Nanobody mutants against a Haloarchaeobius ester cyclase

Target, the ester cyclase from Haloarchaeobius (possibly a single domain of it): MATELRVGERSEHVAKKILARQAIQDVFVAGNLDRVDDLFTPDATLHLDCWGTGVTGRRALQRHVTRQHEIFSDCDVTVQSLVIDGDEAMAYCTMRGRHTGMLPVPGRGPFAPTGRIFQVPTVFRFRFDDDQIAEIWRLEDALGVGDQLGLDRRGPRDLVKSLAKTIREGFLRSGD

Starting nanobody, numbered sequentially along the chain: EVQLVESGGGLVQAGGSLRLSCVASGITFKYKALAWYRQPPGNERDWVATIIRRLWDDADSVKGRFTVSRDNAKNTLYLQMNSLEPEDTATYYCWDQQNKIWGQGTLVTVSS

A model of the two together, with the target as the first chain:
Amino acid sequence: MATELRVGERSEHVAKKILARQAIQDVFVAGNLDRVDDLFTPDATLHLDCWGTGVTGRRALQRHVTRQHEIFSDCDVTVQSLVIDGDEAMAYCTMRGRHTGMLPVPGRGPFAPTGRIFQVPTVFRFRFDDDQIAEIWRLEDALGVGDQLGLDRRGPRDLVKSLAKTIREGFLRSGD
Amino acid sequence: EVQLVESGGGLVQAGGSLRLSCVASGITFKYKALAWYRQPPGNERDWVATIIRRLWDDADSVKGRFTVSRDNAKNTLYLQMNSLEPEDTATYYCWDQQNKIWGQGTLVTVSS
Repeated sequence: MATELRVGERSEHVAKKILARQAIQDVFVAGNLDRVDDLFTPDATLHLDCWGTGVTGRRALQRHVTRQHEIFSDCDVTVQSLVIDGDEAMAYCTMRGRHTGMLPVPGRGPFAPTGRIFQVPTVFRFRFDDDQIAEIWRLEDALGVGDQLGLDRRGPRDLVKSLAKTIREGFLRSGD
Repeated sequence: EVQLVESGGGLVQAGGSLRLSCVASGITFKYKALAWYRQPPGNERDWVATIIRRLWDDADSVKGRFTVSRDNAKNTLYLQMNSLEPEDTATYYCWDQQNKIWGQGTLVTVSS
């Protein structure tokens, strides 16, 4: 009885690790959209910031991922740590990509591909429901991306605001 | 009554292969996680592989040698074990996470 319960708790952690790691590696990084139906609930919500920017539903999520890969290629990730507690998980990651597509920046127009590589910290938070991901929060170092791509054409505050908004809203507008 | 019954264990020489099956009765396997665990003699049960729908992963100790799969029409979970090593000797159990039920186990012995 106690041994079976303890193993059951470990099995739930393994399942959540599989979901979180494969969502990051296969979907967000590799762009394998075939995985979406297995990984996410039908109404799964991706939150891109604290202000309500995001997408809801498997198709909207697939369009978001597609738009990311139209802008950035050669994507890679190192999952440095993954913590699971109850129905949630958090992953601290190092994300890498190359700027190979048009990057929309509201108020400044699109930036042409620079060919430059970025490497920044990214945090994912997941909430699970019934062996699938129901919610995803993604926090990226937008200032680091802008700096590494050489997009600093104005004062730092203006660039940070514009780049962060473009990353969030550009994906939503072009894909939704 | 819900039961899980493993089969396919036995004695095999190192380098050999076995295919384990876990058949459910009294329930229908669904999209929830199903797993294989193993208990070496004198040790605790260790995770081997988990499958969730079509997603799966396995322990580092068996990576590249074992494959987990399921056939929901036959209500069966499989573990294909290739390139077996003496360290793979254990009783193998299937686990249904939805119903939190173990099978009875099937013994695999890998000889040198």

All structures and effects here were computed by structure prediction, not measured, and real binding may differ.

1. The first mutant carried T50Y in CDR2, where the threonine lay against V14 and I18 on a target helix. Predicted affinity fell steeply, and the nanobody could no longer be placed reliably on the target. Tyrosine is much larger than threonine, and its ring probably had no room so close to the helix.

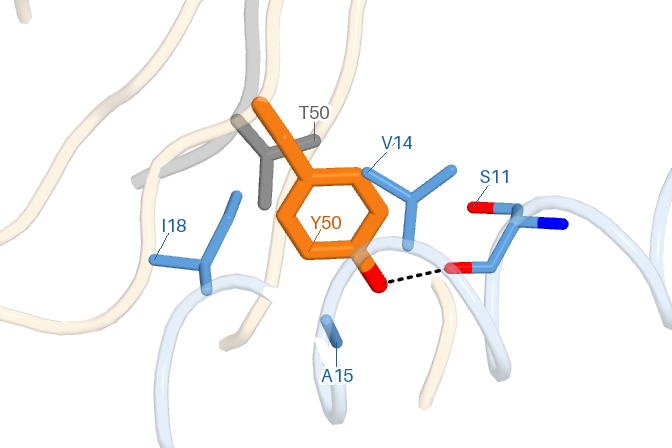
T50Y near target S11, V14, A15 and I18, with the old side chain in gray, the new one in orange and target residues in blue. Throughout, dashed lines are the polar contacts of just the one model drawn; the description keeps to bonds found in a majority of the models.

2. Y31N replaced a CDR1 tyrosine that only grazed target D130. This mutant was a better predicted binder and became the working design. N31 made no lasting contact with the target, so the contacts did not explain the gain. Removing a large ring that did little at the interface may have helped the loop settle.

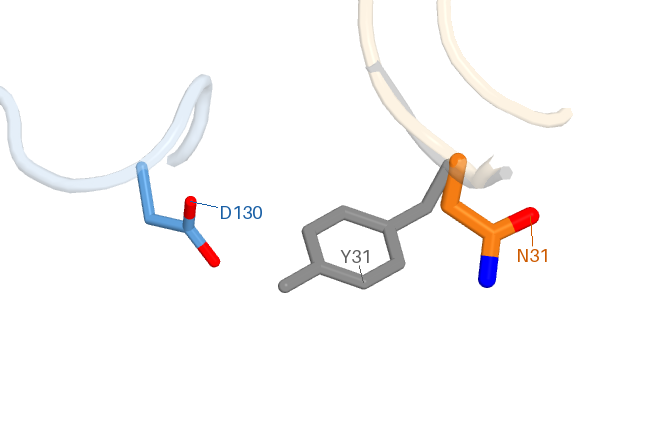
Y31N beside target D130.

3. K32R, R53A and W95S were made together. In CDR1, K32 rested against target D130 and D131 and formed a salt bridge with D130. In CDR2, R53 touched target D38, while W95 of CDR3 covered target G8 and S11 and hydrogen-bonded to S11. The combination was predicted to be severely damaging, and no dependable complex emerged. Trading the broad tryptophan ring for serine could have left a gap over the helix, though either of the other swaps may have contributed.

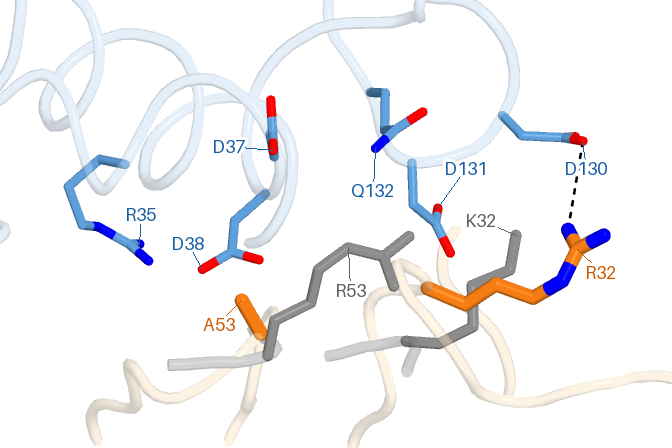
R53A and K32R with target R35, D37, D38, D130, D131 and Q132.

4. K100H changed a CDR3 lysine that formed a salt bridge with target E12. The result was a far poorer predicted binder. H100 only brushed E12, and the salt bridge was gone. Histidine is shorter than lysine and mostly uncharged at neutral pH, so it likely lacked both the reach and the charge to pair with the glutamate.

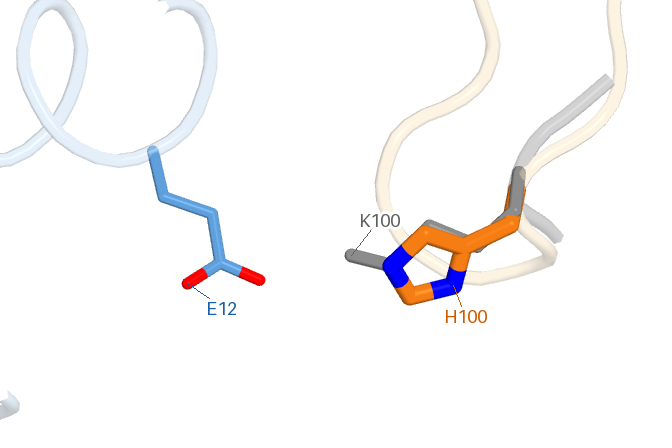
K100H beside target E12.

5. The next mutant combined K32N, I52H and Q97K. K32 paired with target D130 and touched D131, and I52 of CDR2 sat against target A15, I18 and L19. Q97 of CDR3 leaned on target E12 and hydrogen-bonded to its backbone and to S11. Predicted affinity dropped sharply, leaving the binding position uncertain. The swaps removed a charge pair, put a polar ring on a hydrophobic patch and replaced an amide with an amine that cannot accept hydrogen bonds. Any of these could have been costly.

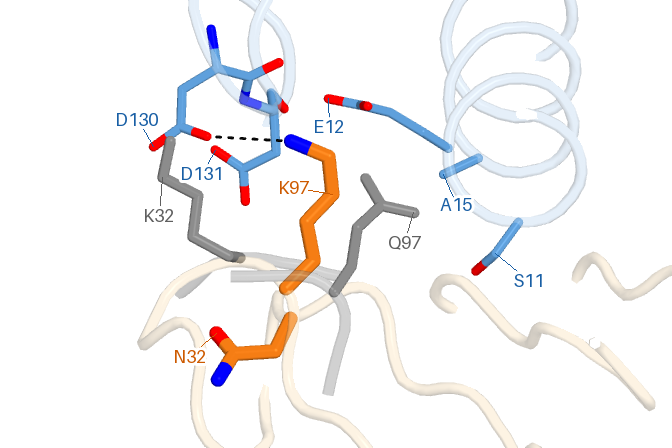
Q97K and K32N with target S11, E12, A15, D130 and D131.

6. K32R was tried again, this time with W56S and Q97N. K32 held its salt bridge to target D130, W56 of CDR2 made a backbone hydrogen bond to target Q22, and Q97 bonded to target S11 and the E12 backbone. The set was predicted to be tolerated, with no clear gain, and the working design was kept. R32 lost the salt bridge and only skimmed D131, and S56 just reached target I18. N97 lay against S11 and E12, with hydrogen bonds to S11 that included its backbone. Elsewhere, nanobody W47 gained contact with target R10 and S11, and T50 bonded to S11 but left I18, while R54 and L55 drew away from target D38. Gains around S11 may have offset the losses. K32R now seemed unlikely to be the sole cause of the third mutant's decline.

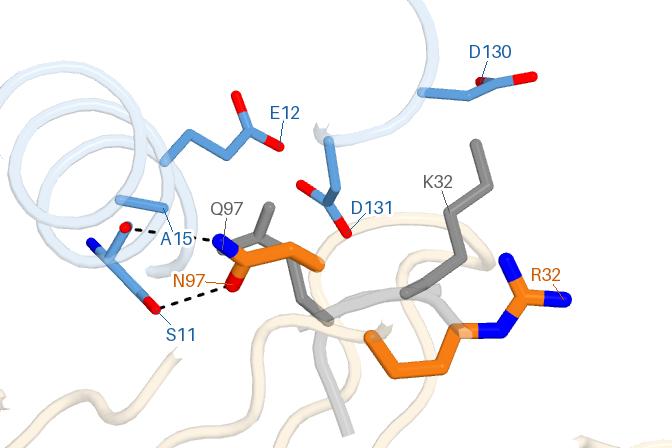
Q97N and K32R with target S11, E12, A15, D130 and D131.

7. K32Y was made alone, at the lysine that contacted target D130 and D131. Predicted affinity fell. Y32 made no salt bridge and only glancing contact with D131. Nanobody W95 lost its hold on target S11, and R54 eased away from target D38 and came close to the like-charged R35. New contacts from L55 to target I18 and from W102 to the target E4 backbone did not compensate. Since the sixth mutant had lost the same salt bridge at no net cost, the missing positive charge or the wider rearrangement may have mattered more than that one bond.

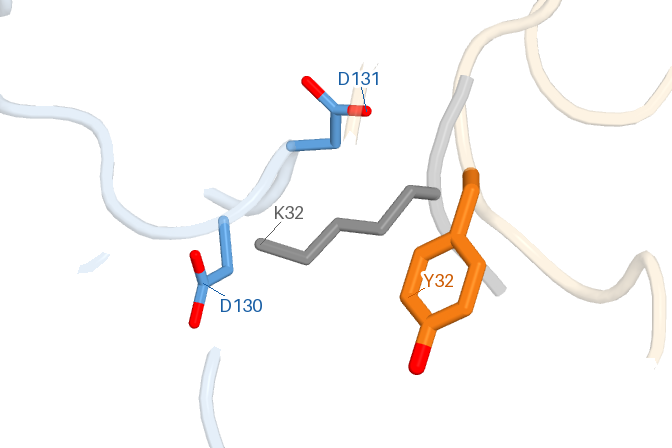
K32Y beside target D130 and D131.

8. A33S, T50D and I52L came as a group. A33 of CDR1 made a backbone hydrogen bond to target D131, and T50 and I52 together covered target V14, A15, I18 and L19. The mutant was a much poorer predicted binder, with no trustworthy placement on the target. Burying a charged aspartate against V14 and I18 was a plausible cause, but the added hydroxyl at 33 and the altered branching at 52 could not be ruled out.

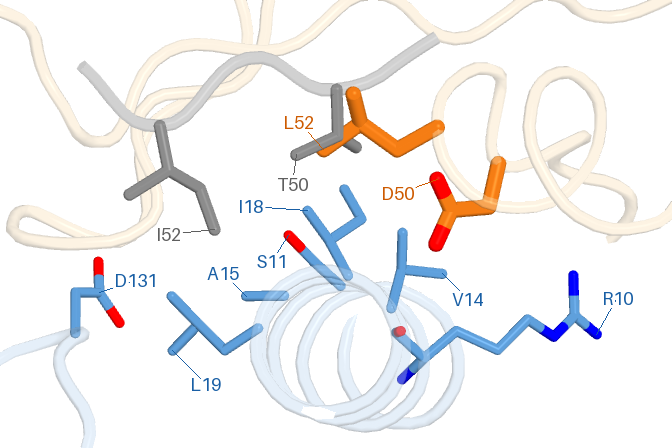
I52L and T50D, laid onto the earlier design's pose, with target R10, S11, V14, A15, I18, L19 and D131.

9. L55R altered a CDR2 leucine nestled among target Q22, D38 and L39. The swap was predicted to be damaging. R55 touched and hydrogen-bonded to Q22 and formed a salt bridge with target D26, but it left D38 and L39 and sat near the positive target R35. Nanobody R53 gained a salt bridge and a hydrogen bond with D38, and T50 bonded to target S11, while W95 lost contact with S11. The new polar bonds apparently did not make up for the lost hydrophobic contact and the likely repulsion from R35.

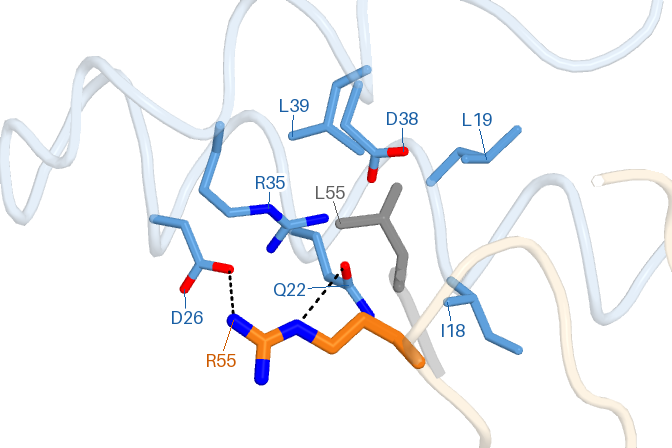
L55R among target I18, L19, Q22, D26, R35, D38 and L39.

10. I52T, R54S and L55T all fell in CDR2. I52 covered target A15, I18 and L19, R54 formed a salt bridge with target D38, and L55 touched target Q22, D38 and L39. Together they gave a poorer predicted binder. T52 kept A15 and I18 but no longer reached L19, and S54 had no stable partner. T55 touched I18 and hydrogen-bonded to Q22, but lost D38 and L39. Nanobody R53 took over the D38 salt bridge, W47 reached target R10, and T50 left I18 and bonded to target S11 as W95 lost its own bond there. The smaller, polar side chains probably covered the hydrophobic patch less well, though no single swap could be blamed.

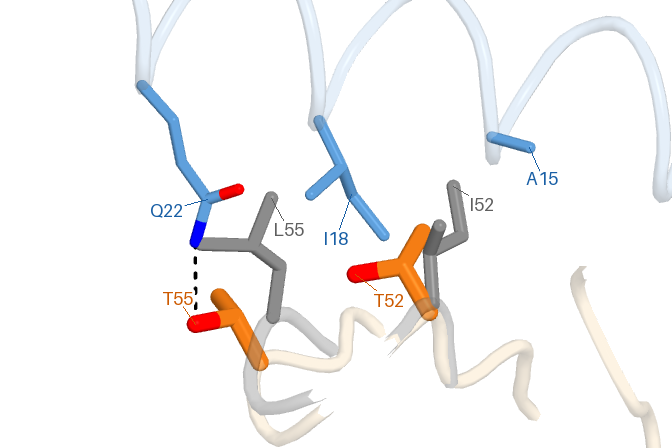
L55T and I52T with target A15, I18 and Q22, the old binder laid onto the new pose.

11. Q97F replaced the CDR3 glutamine that hydrogen-bonded to target S11 and the backbone of E12. A large fall in predicted affinity followed, and the modelled complex became unreliable. Phenylalanine cannot make those side-chain hydrogen bonds, and its ring may have crowded the helix. Of the residues tried here, only the amides had appeared in mutants that held up.

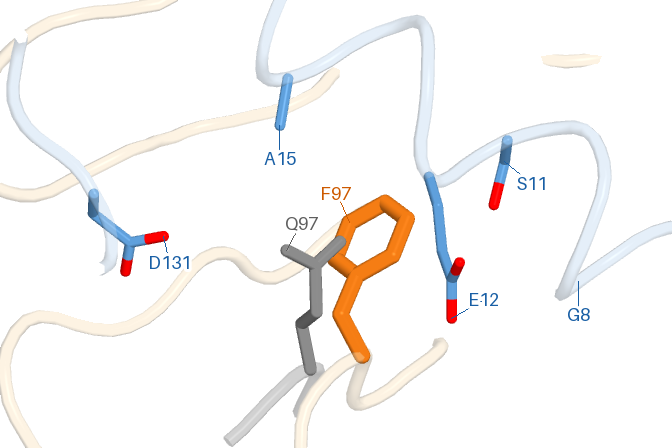
Q97F with target G8, S11, E12, A15 and D131.

12. L34T, L55Y and Q97N were introduced together. L34 of CDR1 had no regular target contact, L55 lay against target Q22, D38 and L39, and Q97 bonded to target S11 and the E12 backbone. Predicted affinity rose, and this mutant became the working design. T34 also stayed off the target. Y55 spanned target I18, Q22 and L39, and N97 repeated the contacts with S11 and E12 seen in the sixth mutant. In the nanobody framework, Y37 now met target G8 and bonded to its backbone, and W47 reached target R10. K32 kept its salt bridge but lay less closely on target D130 and D131, and T50 left I18. The tyrosine may have suited the hydrophobic patch while the shorter amide let the helix sit closer, but the gain could be assigned only to the three swaps together.

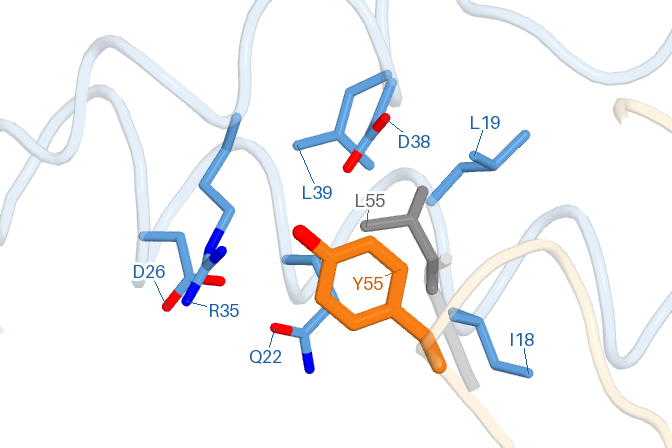
L55Y among target I18, L19, Q22, D26, R35, D38 and L39.

13. N99D added a negative charge at a CDR3 position with no consistent target contact. Predicted affinity was essentially unchanged, and the swap was not kept. D99 likewise found no partner. Nanobody Y55 gained a hydrogen bond to target R35 and Q98 settled against target D130, while K32 lost its D130 salt bridge and W102 its bond to the target E4 backbone. These shifts may have balanced out.

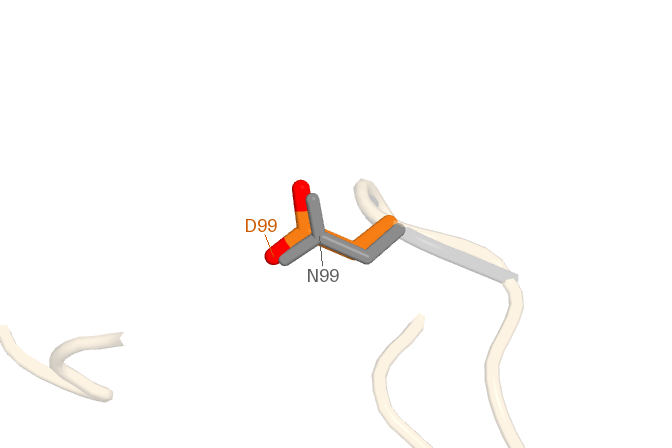
N99D, with no target residue close enough to be drawn.

14. Q98K changed a CDR3 glutamine that hydrogen-bonded to target D130. It was predicted to be neutral and was not carried forward. K98 lay against D130 and formed a salt bridge with it, while nanobody W102 lost its bond to the target E4 backbone. Exchanging one polar bond for another at the same aspartate probably brought little net gain.

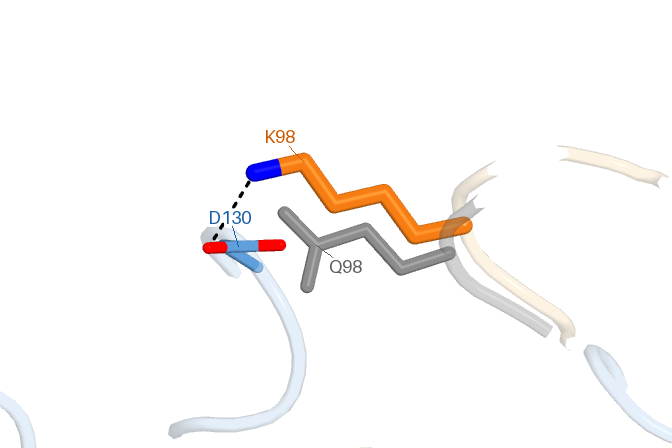
Q98K beside target D130.

15. F29L replaced a CDR1 phenylalanine that had no sustained contact with the target. The mutant was neither a better nor a poorer predicted binder, so the working design stood. L29 also remained clear of the target, and one hydrophobic side chain seemed to serve as well as the other.

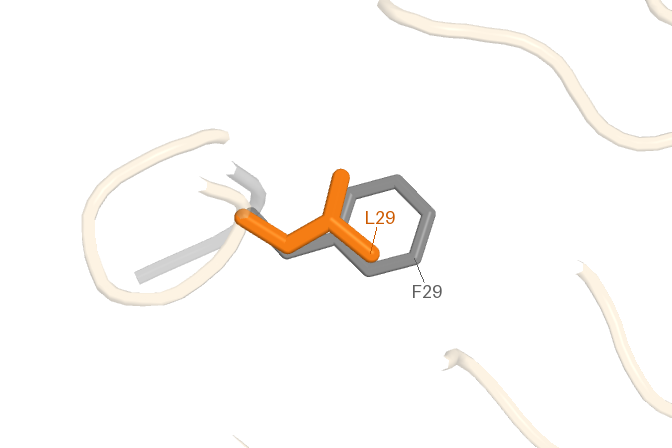
F29L, with no target residue near enough to be shown.

The best design overall was the twelfth mutant, carrying Y31N, L34T, L55Y and Q97N. It was a far better predicted binder than the starting nanobody, and its interface was modelled with confidence.

Final sequence: EVQLVESGGGLVQAGGSLRLSCVASGITFKNKATAWYRQPPGNERDWVATIIRRYWDDADSVKGRFTVSRDNAKNTLYLQMNSLEPEDTATYYCWDNQNKIWGQGTLVTVSS

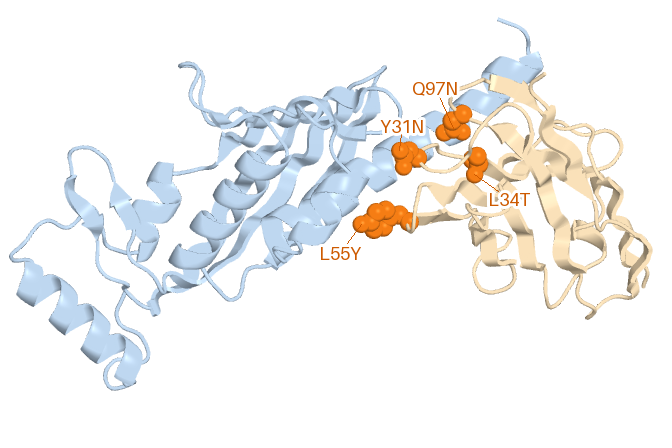
The whole final complex, with the target in pale blue, the nanobody in pale orange and side chains that differ from the start as orange spheres.

The predictions favored a binder that fitted closely along the target's helical stretch from E4 to Q22. Nanobody Y37, W47, W95 and W102 laid aromatic rings over the part from E4 to V14, although only W95 was varied, and never alone. Around target S11 and E12, the predictions favored an amide at nanobody position 97 and a small, uncharged residue such as threonine at 50. Target I18, L19 and L39 were best served by hydrophobic surface, supplied by nanobody I52 and by leucine or tyrosine at 55.

Positive nanobody side chains met the surrounding target acids: K100 with E12, K32 with D130, R54 with D38 and R45 with E4. Single swaps most strongly supported keeping K100, whereas the K32 salt bridge could be lost without a net predicted cost. Asparagine was favored over tyrosine at 31, and positions 29, 98 and 99 tolerated the swaps tried. The predictions argued against bulky aromatics at 32, 50 and 97, histidine at 100, and arginine at 55 beside target R35. They also disfavored, less certainly because the swaps came in groups, polar residues at 52, aspartate at 50 and a small residue at 95.